The target is a bacterial DUF2442 domain-containing protein.

Target sequence: MFYKIKNVNLLSEYNLLIEFQNNVKKIYDVKPLIEKYSSFKDLINIKGLFKQVKIDKGGYGISWNDNIDLSCNTLWNEGRLI

Starting nanobody, numbered sequentially along the chain: QWQLVESGGGLVQAGGSLRLSCTASGFTFSLYLMGWYRQTAGNEREWVAFIDSDGDTYYADSVKGRFTISRDNAKNTVYLQMNSLKPEDTAVYYCAALPPGDGKVVNPDNYYWGQGTPVTVSS

Backbone model:
Amino acid sequence: MFYKIKNVNLLSEYNLLIEFQNNVKKIYDVKPLIEKYSSFKDLINIKGLFKQVKIDKGGYGISWNDNIDLSCNTLWNEGRLI
Amino acid sequence: QWQLVESGGGLVQAGGSLRLSCTASGFTFSLYLMGWYRQTAGNEREWVAFIDSDGDTYYADSVKGRFTISRDNAKNTVYLQMNSLKPEDTAVYYCAALPPGDGKVVNPDNYYWGQGTPVTVSS
């Protein structure tokens, strides 16, 4: 079972406040991914890219571009409960 | 036109306390996620604390247990009670209002920002 994304707030360049359709809210820190994966390093290397994030159609994930995305399941399982 | 007015900043000794206030107008305050950011010279603004329209609170790890955010929807005011202040808390503190989401991502370019209130914590 996965929970679709309802809203996202960019708290900072690395922290997302994710609200899911079941009204659960989690904070997700992108910085470990930026430090670990070369594709995610573009979020700091390309000025303005981080702010271009969009919620994917149907709430199944978020995407910065064709190469950088996170599924709602990843955000749910790895996000920190508030 | 919307407005956010911060107050309560100043000079305080380490271990001391300050209470920041931010009074809002020009939007439906009770629907907005309200928060505080802070900024030191040469660095980007970092989030400090948020309180959502349901009253749920969120704190950065560096302030958890020492700072308390609250809101009074009748007064259109959000507060930040800062206790056990440390020199590393020295910054300009900004009030932020985050519009309610409707399926789009909200980012800092879309926030309402106050002018900032300086806080200096001396040793």

All structures and binding effects described here are computed predictions, not measurements.

## Trial 1: D102N

The binder's D102, in CDR3, makes a backbone hydrogen bond to target N7. Swapping the acid for its amide leaves predicted binding about the same, so the starting design remains the template, the best design so far. N102 keeps the bond, as one would expect when it runs through the backbone.

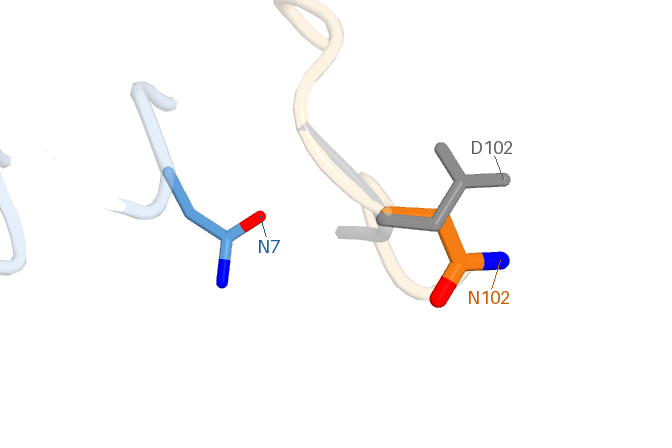
D102N beside target N7, with the old side chain gray, the new one orange and the target blue. The close-ups each come from a single predicted structure, whose polar contacts are dashed; the text goes by what most predictions agree on, which may be fewer bonds.

## Trial 2: D56S+D102G+P108L+Y111W

In CDR2, D56 has no steady partner. In CDR3, D102 bonds to target N7, P108 rests on target L10, and Y111 hydrogen-bonds to that leucine's backbone. The combination is predicted to weaken binding and is dropped. The variant cannot be placed reliably on the target, so there are no new contacts to interpret.

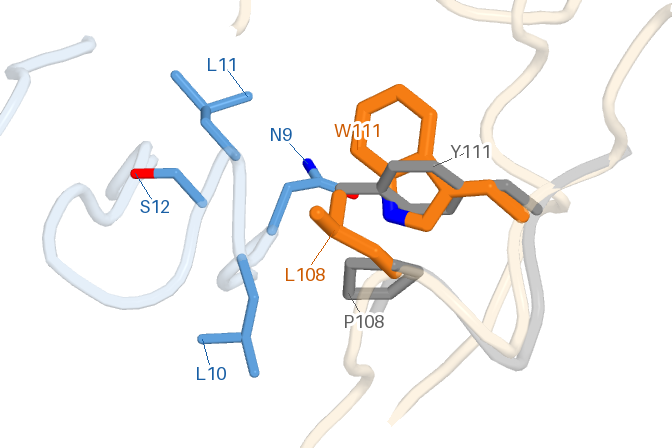
Y111W and P108L, overlaid on the template's pose, with target N9, L10, L11 and S12.

## Trial 3: L33I+D56N+Y58I+D102N

L33, in CDR1, grazes target N9 and L17, while Y58, in CDR2, lies against target I82. D56 is unengaged, and D102 has its bond to target N7. Together these mutations are predicted to strengthen binding, and all enter the template.

I58 contacts target I27 as well as I82, N56 brushes target I82, and I33 and N102 behave like their predecessors. Framework W47 gains a backbone hydrogen bond to target S12, though binder D54 loses its salt bridge to target K25. A better hydrophobic fit around CDR2 is plausible, but the trial isolates no single mutation.

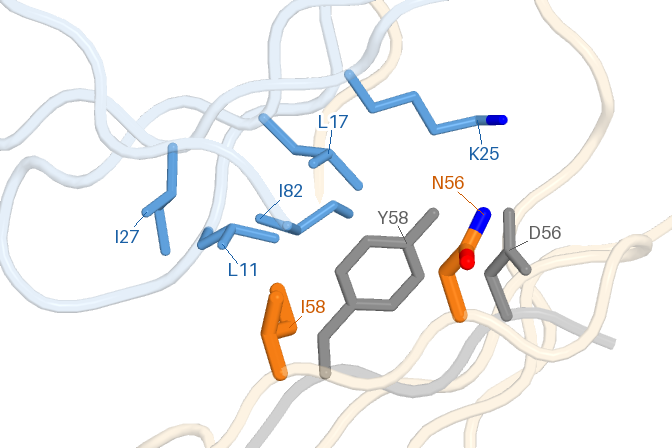
Y58I and D56N with target L11, L17, K25, I27 and I82.

## Trial 4: N107T

N107, in CDR3, sits against target L10. Threonine is predicted to strengthen binding and is carried forward. It touches the same leucine, while framework Y37 picks up a hydrogen bond to the backbone of target L11. The branched side chain may suit its nonpolar neighbour or help set the loop's shape.

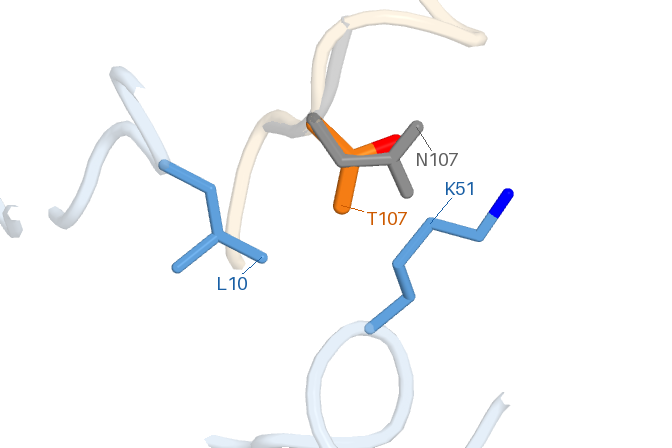
N107T with target L10 and K51.

## Trial 5: V106F

V106 pairs its backbone with that of target V8 and L10, as adjacent strands do. Phenylalanine here is predicted to weaken binding, so the template keeps valine.

The pairing survives, the ring lies on target N9, and nearby CDR3 residues add backbone bonds. However, binder Y37 loses its bond to target L11, and T107 leaves target L10. Those losses may outweigh the gains, though the contacts do not settle it.

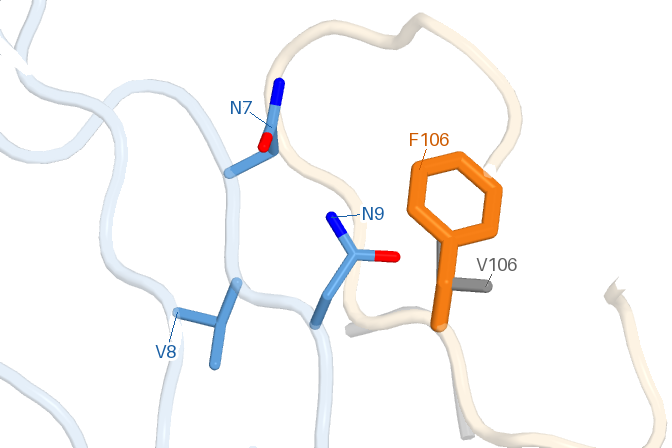
V106F with target N7, V8 and N9.

## Trial 6: Y111W

The Y111 side chain hydrogen-bonds to the backbone of target L10. With tryptophan, predicted binding weakens sharply, and tyrosine stays. No dependable arrangement of the complex emerges, as in trial 2, which also carries this mutation. The likely problem is that tryptophan removes the hydroxyl and puts a larger ring in its place.

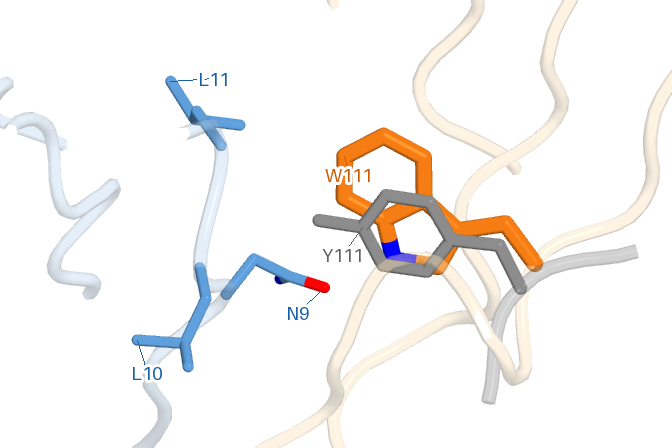
Y111W with target N9, L10 and L11.

## Trial 7: G103S

G103, in CDR3, only skims target K6, N7 and I55. Serine is predicted to weaken binding and is not kept. It does form backbone hydrogen bonds to target K6 and N7, but binder T107 loses contact with target L10. Glycine may allow a turn that becomes costly once a side chain is added.

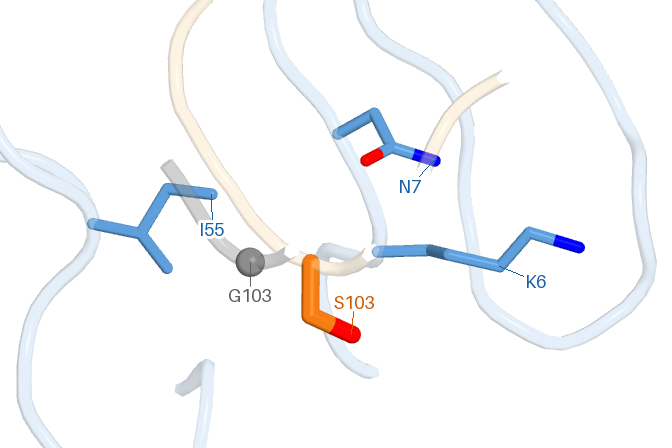
G103S with target K6, N7 and I55.

## Trial 8: N110D

N110, in CDR3, makes no lasting contact with the target. The mutation is predicted to strengthen binding, and D110 joins the template. It has no steady partner either, so the contacts do not explain the gain. An effect on loop shape or longer-range electrostatics is possible.

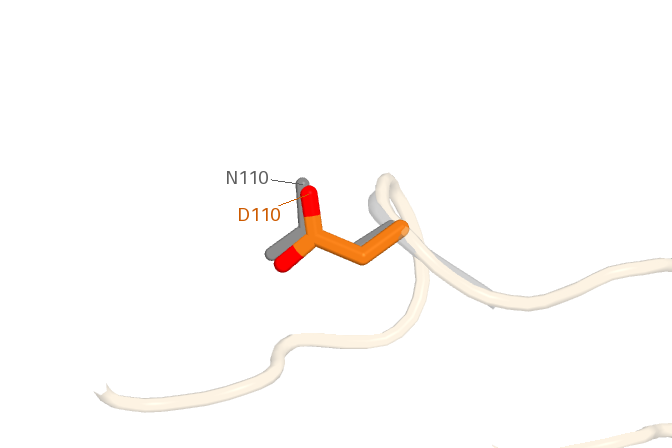
N110D, with no target residue close enough to draw.

## Trial 9: V106F

V106 still pairs with the backbone of target V8 and L10, now in a template carrying D110. This time phenylalanine is predicted to strengthen binding, and it is adopted.

Again the ring covers target N9 and T107 leaves target L10, but now binder I33 also settles against target L17 and K25. Only N110D separates this variant from that of trial 5, so the ring's value appears to depend on the rest of the loop, by a mechanism the contacts leave unclear.

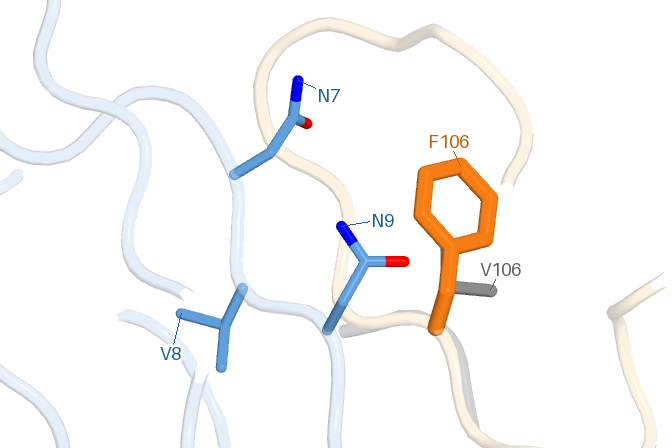
V106F beside target N7, V8 and N9.

## Trial 10: N56D

N56 lightly touches target I82, and this mutation restores the starting aspartate. Predicted binding weakens greatly, so asparagine remains.

D56 makes the same glancing contact, but binder I58 and Y59 both let go of target R80, and I33 leaves target L17. A charge here may shift how CDR2 sits. This suggests that D56N contributes to the gain in trial 3.

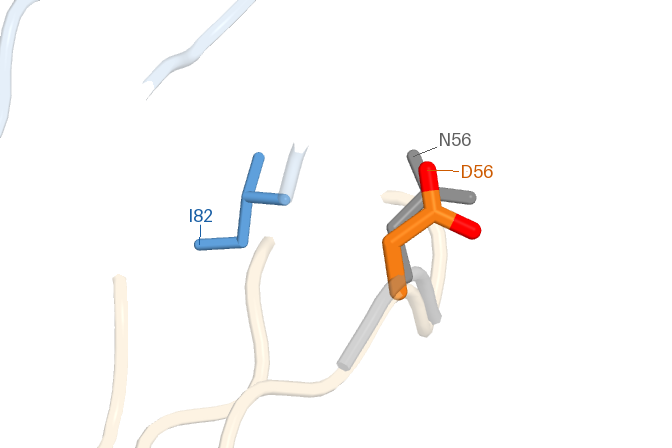
N56D with target I82.

## Trial 11: I33S+F50Y+V105L+P108F

I33 contacts target L17 and K25, F50 in CDR2 meets target L11, and P108 meets target L10. V105 nestles among target V8, V53, K54 and I55. The set is predicted to weaken binding severely and is discarded.

S33 loses its partners, and L105 retains only target V8 and V53. Y50 adds target L17, while F108 moves to target L11. Poorer packing at binder positions 33 and 105 is a reasonable suspect, though neither change is tested alone.

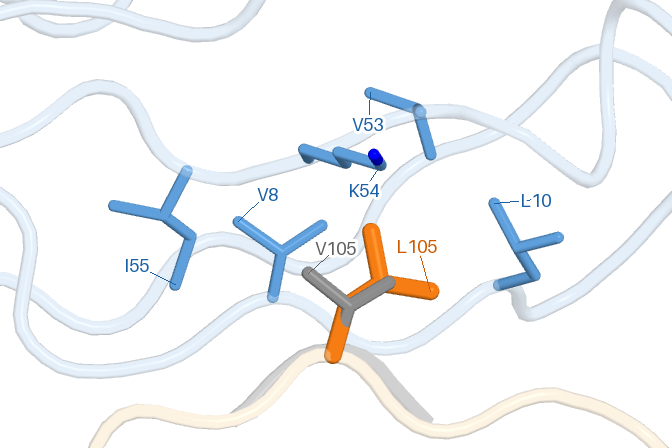
V105L with target V8, L10, V53, K54 and I55.

## Trial 12: F106M

F106 pairs with target V8 and L10 and lays its ring on target N9. Methionine is predicted to weaken binding by a large margin, leaving the template unchanged. The backbone pairing holds, but the contact with target N9 goes, as do those of binder I33 with target L17 and K25. A flexible chain apparently cannot replace the flat ring.

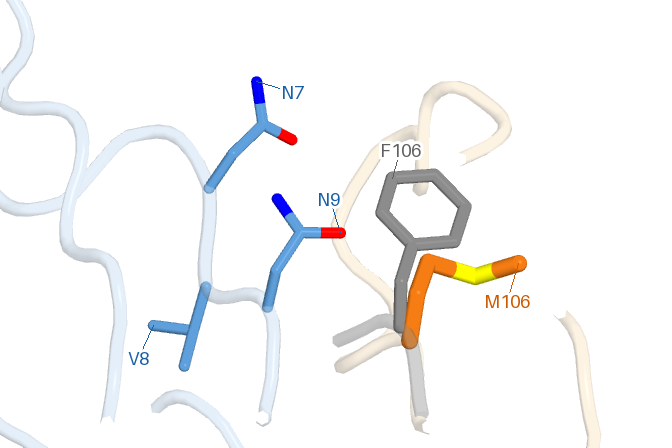
F106M with target N7, V8 and N9.

## Trial 13: G101F+N102D+G103L+Y111T

G101, N102 and G103 make backbone bonds to target N7, and the latter two also engage target K6. Y111 now bonds to target N9 as well as the L10 backbone. The variant is predicted to bind far more weakly and is set aside.

D102 gains a salt bridge to target K6, but it and L103 lose their bonds to target N7, and T111 has no stable contact. Threonine is probably too short to do tyrosine's job, although replacing the glycines may also cost something.

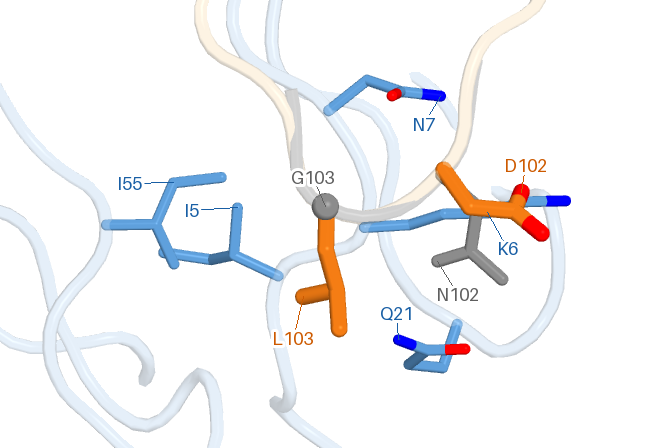
G103L and N102D with target I5, K6, N7, Q21 and I55.

## Trial 14: L31S+N102S+K104E+F106K

L31, in CDR1, has no regular partner. N102 touches target K6 and N7, K104 makes backbone bonds to target N7 and V8, and F106 covers target N9. These changes are predicted to weaken binding, and none is kept.

S31 stays unengaged, and E104 merely grazes the target. S102 and K106 keep their backbone bonds but lose their packing against target K6 and N9. CDR3 seems to grip the strand more loosely, for reasons that may be spread across several mutations.

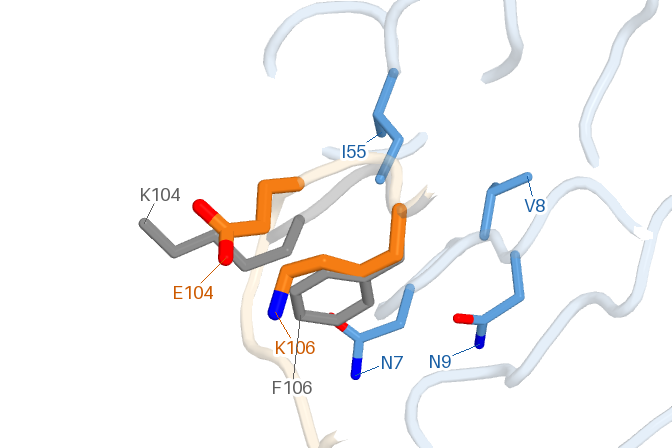
F106K and K104E with target N7, V8, N9 and I55.

## Trial 15: D52F+N102S+K104E+F106L

D52, in CDR2, forms a salt bridge with target K25, while N102, K104 and F106 line the target strand from K6 to L10. A large weakening of binding is predicted, and the template stands.

F52 contacts target L17, K25 and I82 but cannot form the salt bridge. E104 again loses its backbone bonds, S102 comes off target K6, and L106 misses target N9. The lost charge pair may be why this fares worse than trial 14, but the variants also differ elsewhere.

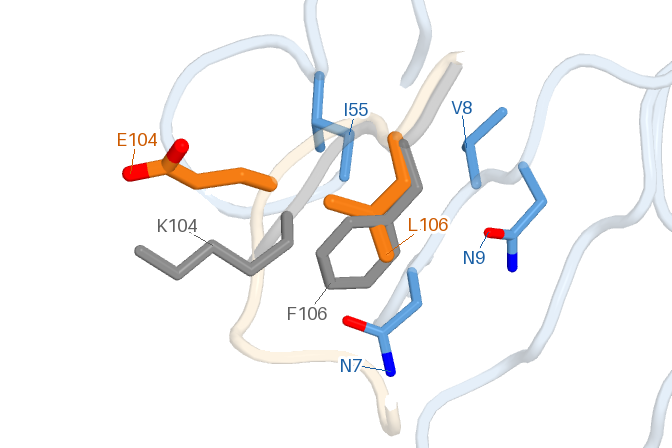
F106L and K104E with target N7, V8, N9 and I55.

## Trial 16: P108L

P108 leans on target L10. Leucine leaves predicted binding essentially unchanged, so the template keeps proline. L108 rests on target L11 instead, and framework R45 gains a backbone bond to target S12. One hydrophobic contact seems to be traded for another of similar worth.

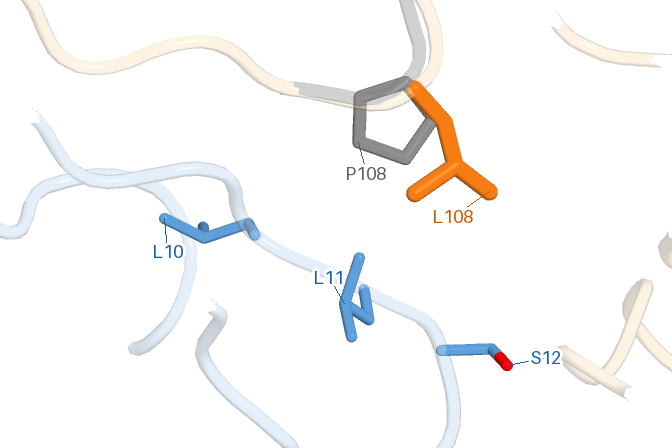
P108L with target L10, L11 and S12.

## Trial 17: F106L

F106 lies over target N9, between its backbone bonds to target V8 and L10. On its own, leucine is predicted to weaken binding, and phenylalanine stays.

L106 keeps the pairing but loses target N9, while binder G101 and N102 give up contacts with target N7 and K6, respectively. As with methionine, the missing ring is the likely cause. The drop is smaller than in trial 15, suggesting that the other mutations there add to the loss.

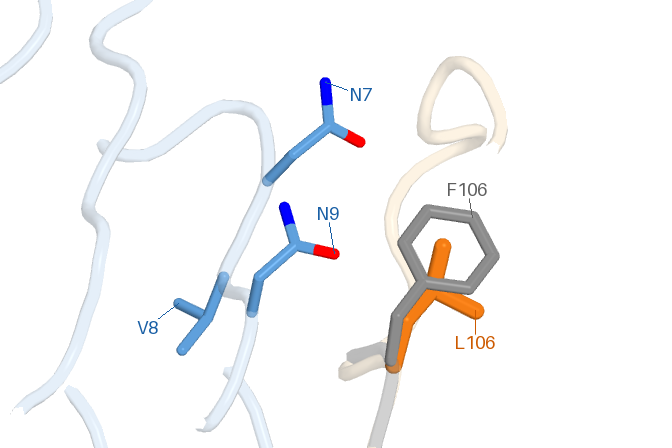
F106L with target N7, V8 and N9.

## What the predictions favor

The best design is the template from trial 9, carrying L33I+D56N+Y58I+D102N+V106F+N107T+N110D. It is predicted to bind far more strongly than the start, with a confidently modelled interface.

Final sequence: QWQLVESGGGLVQAGGSLRLSCTASGFTFSLYIMGWYRQTAGNEREWVAFIDSDGNTIYADSVKGRFTISRDNAKNTVYLQMNSLKPEDTAVYYCAALPPGNGKVFTPDDYYWGQGTPVTVSS

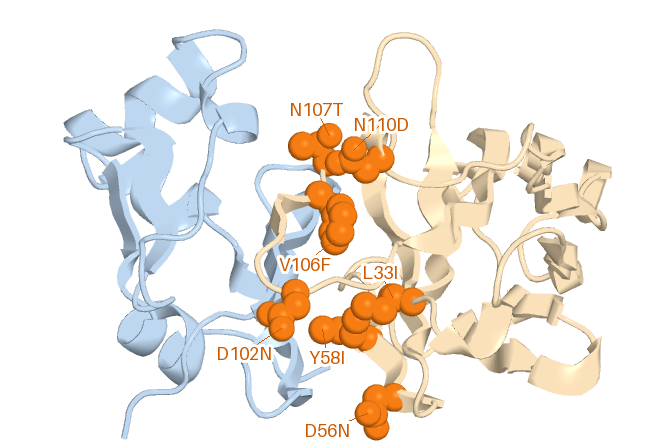
The final complex, with the target pale blue, the binder pale orange and side chains that differ from the start as orange spheres.

The predictions favor a CDR3 whose backbone runs along the target strand from K6 to L10. They prefer glycine at binder position 103, threonine over asparagine at 107, and tyrosine at 111 to bond with target N9 and L10. A compact valine at 105 appears to suit the patch around target V8 and V53. Aspartate at 110 helps without a direct contact, and with it present, phenylalanine is the best residue tried at 106. Position 108 accepts proline or leucine.

Elsewhere, the binder's nonpolar I33, W47, F50 and I58 cover target L11, L17, I27 and I82. Its D52 and D61 pair with target K25 and R80, while position 56 favors neutral asparagine.

The predictions argue against aspartate at binder position 56, serine at 103, flexible chains in place of the ring at 106, and replacing Y111. The evidence against a polar residue at 33, an acid at 104 or losing the acid at 52 is less direct, because those changes appear only in combinations.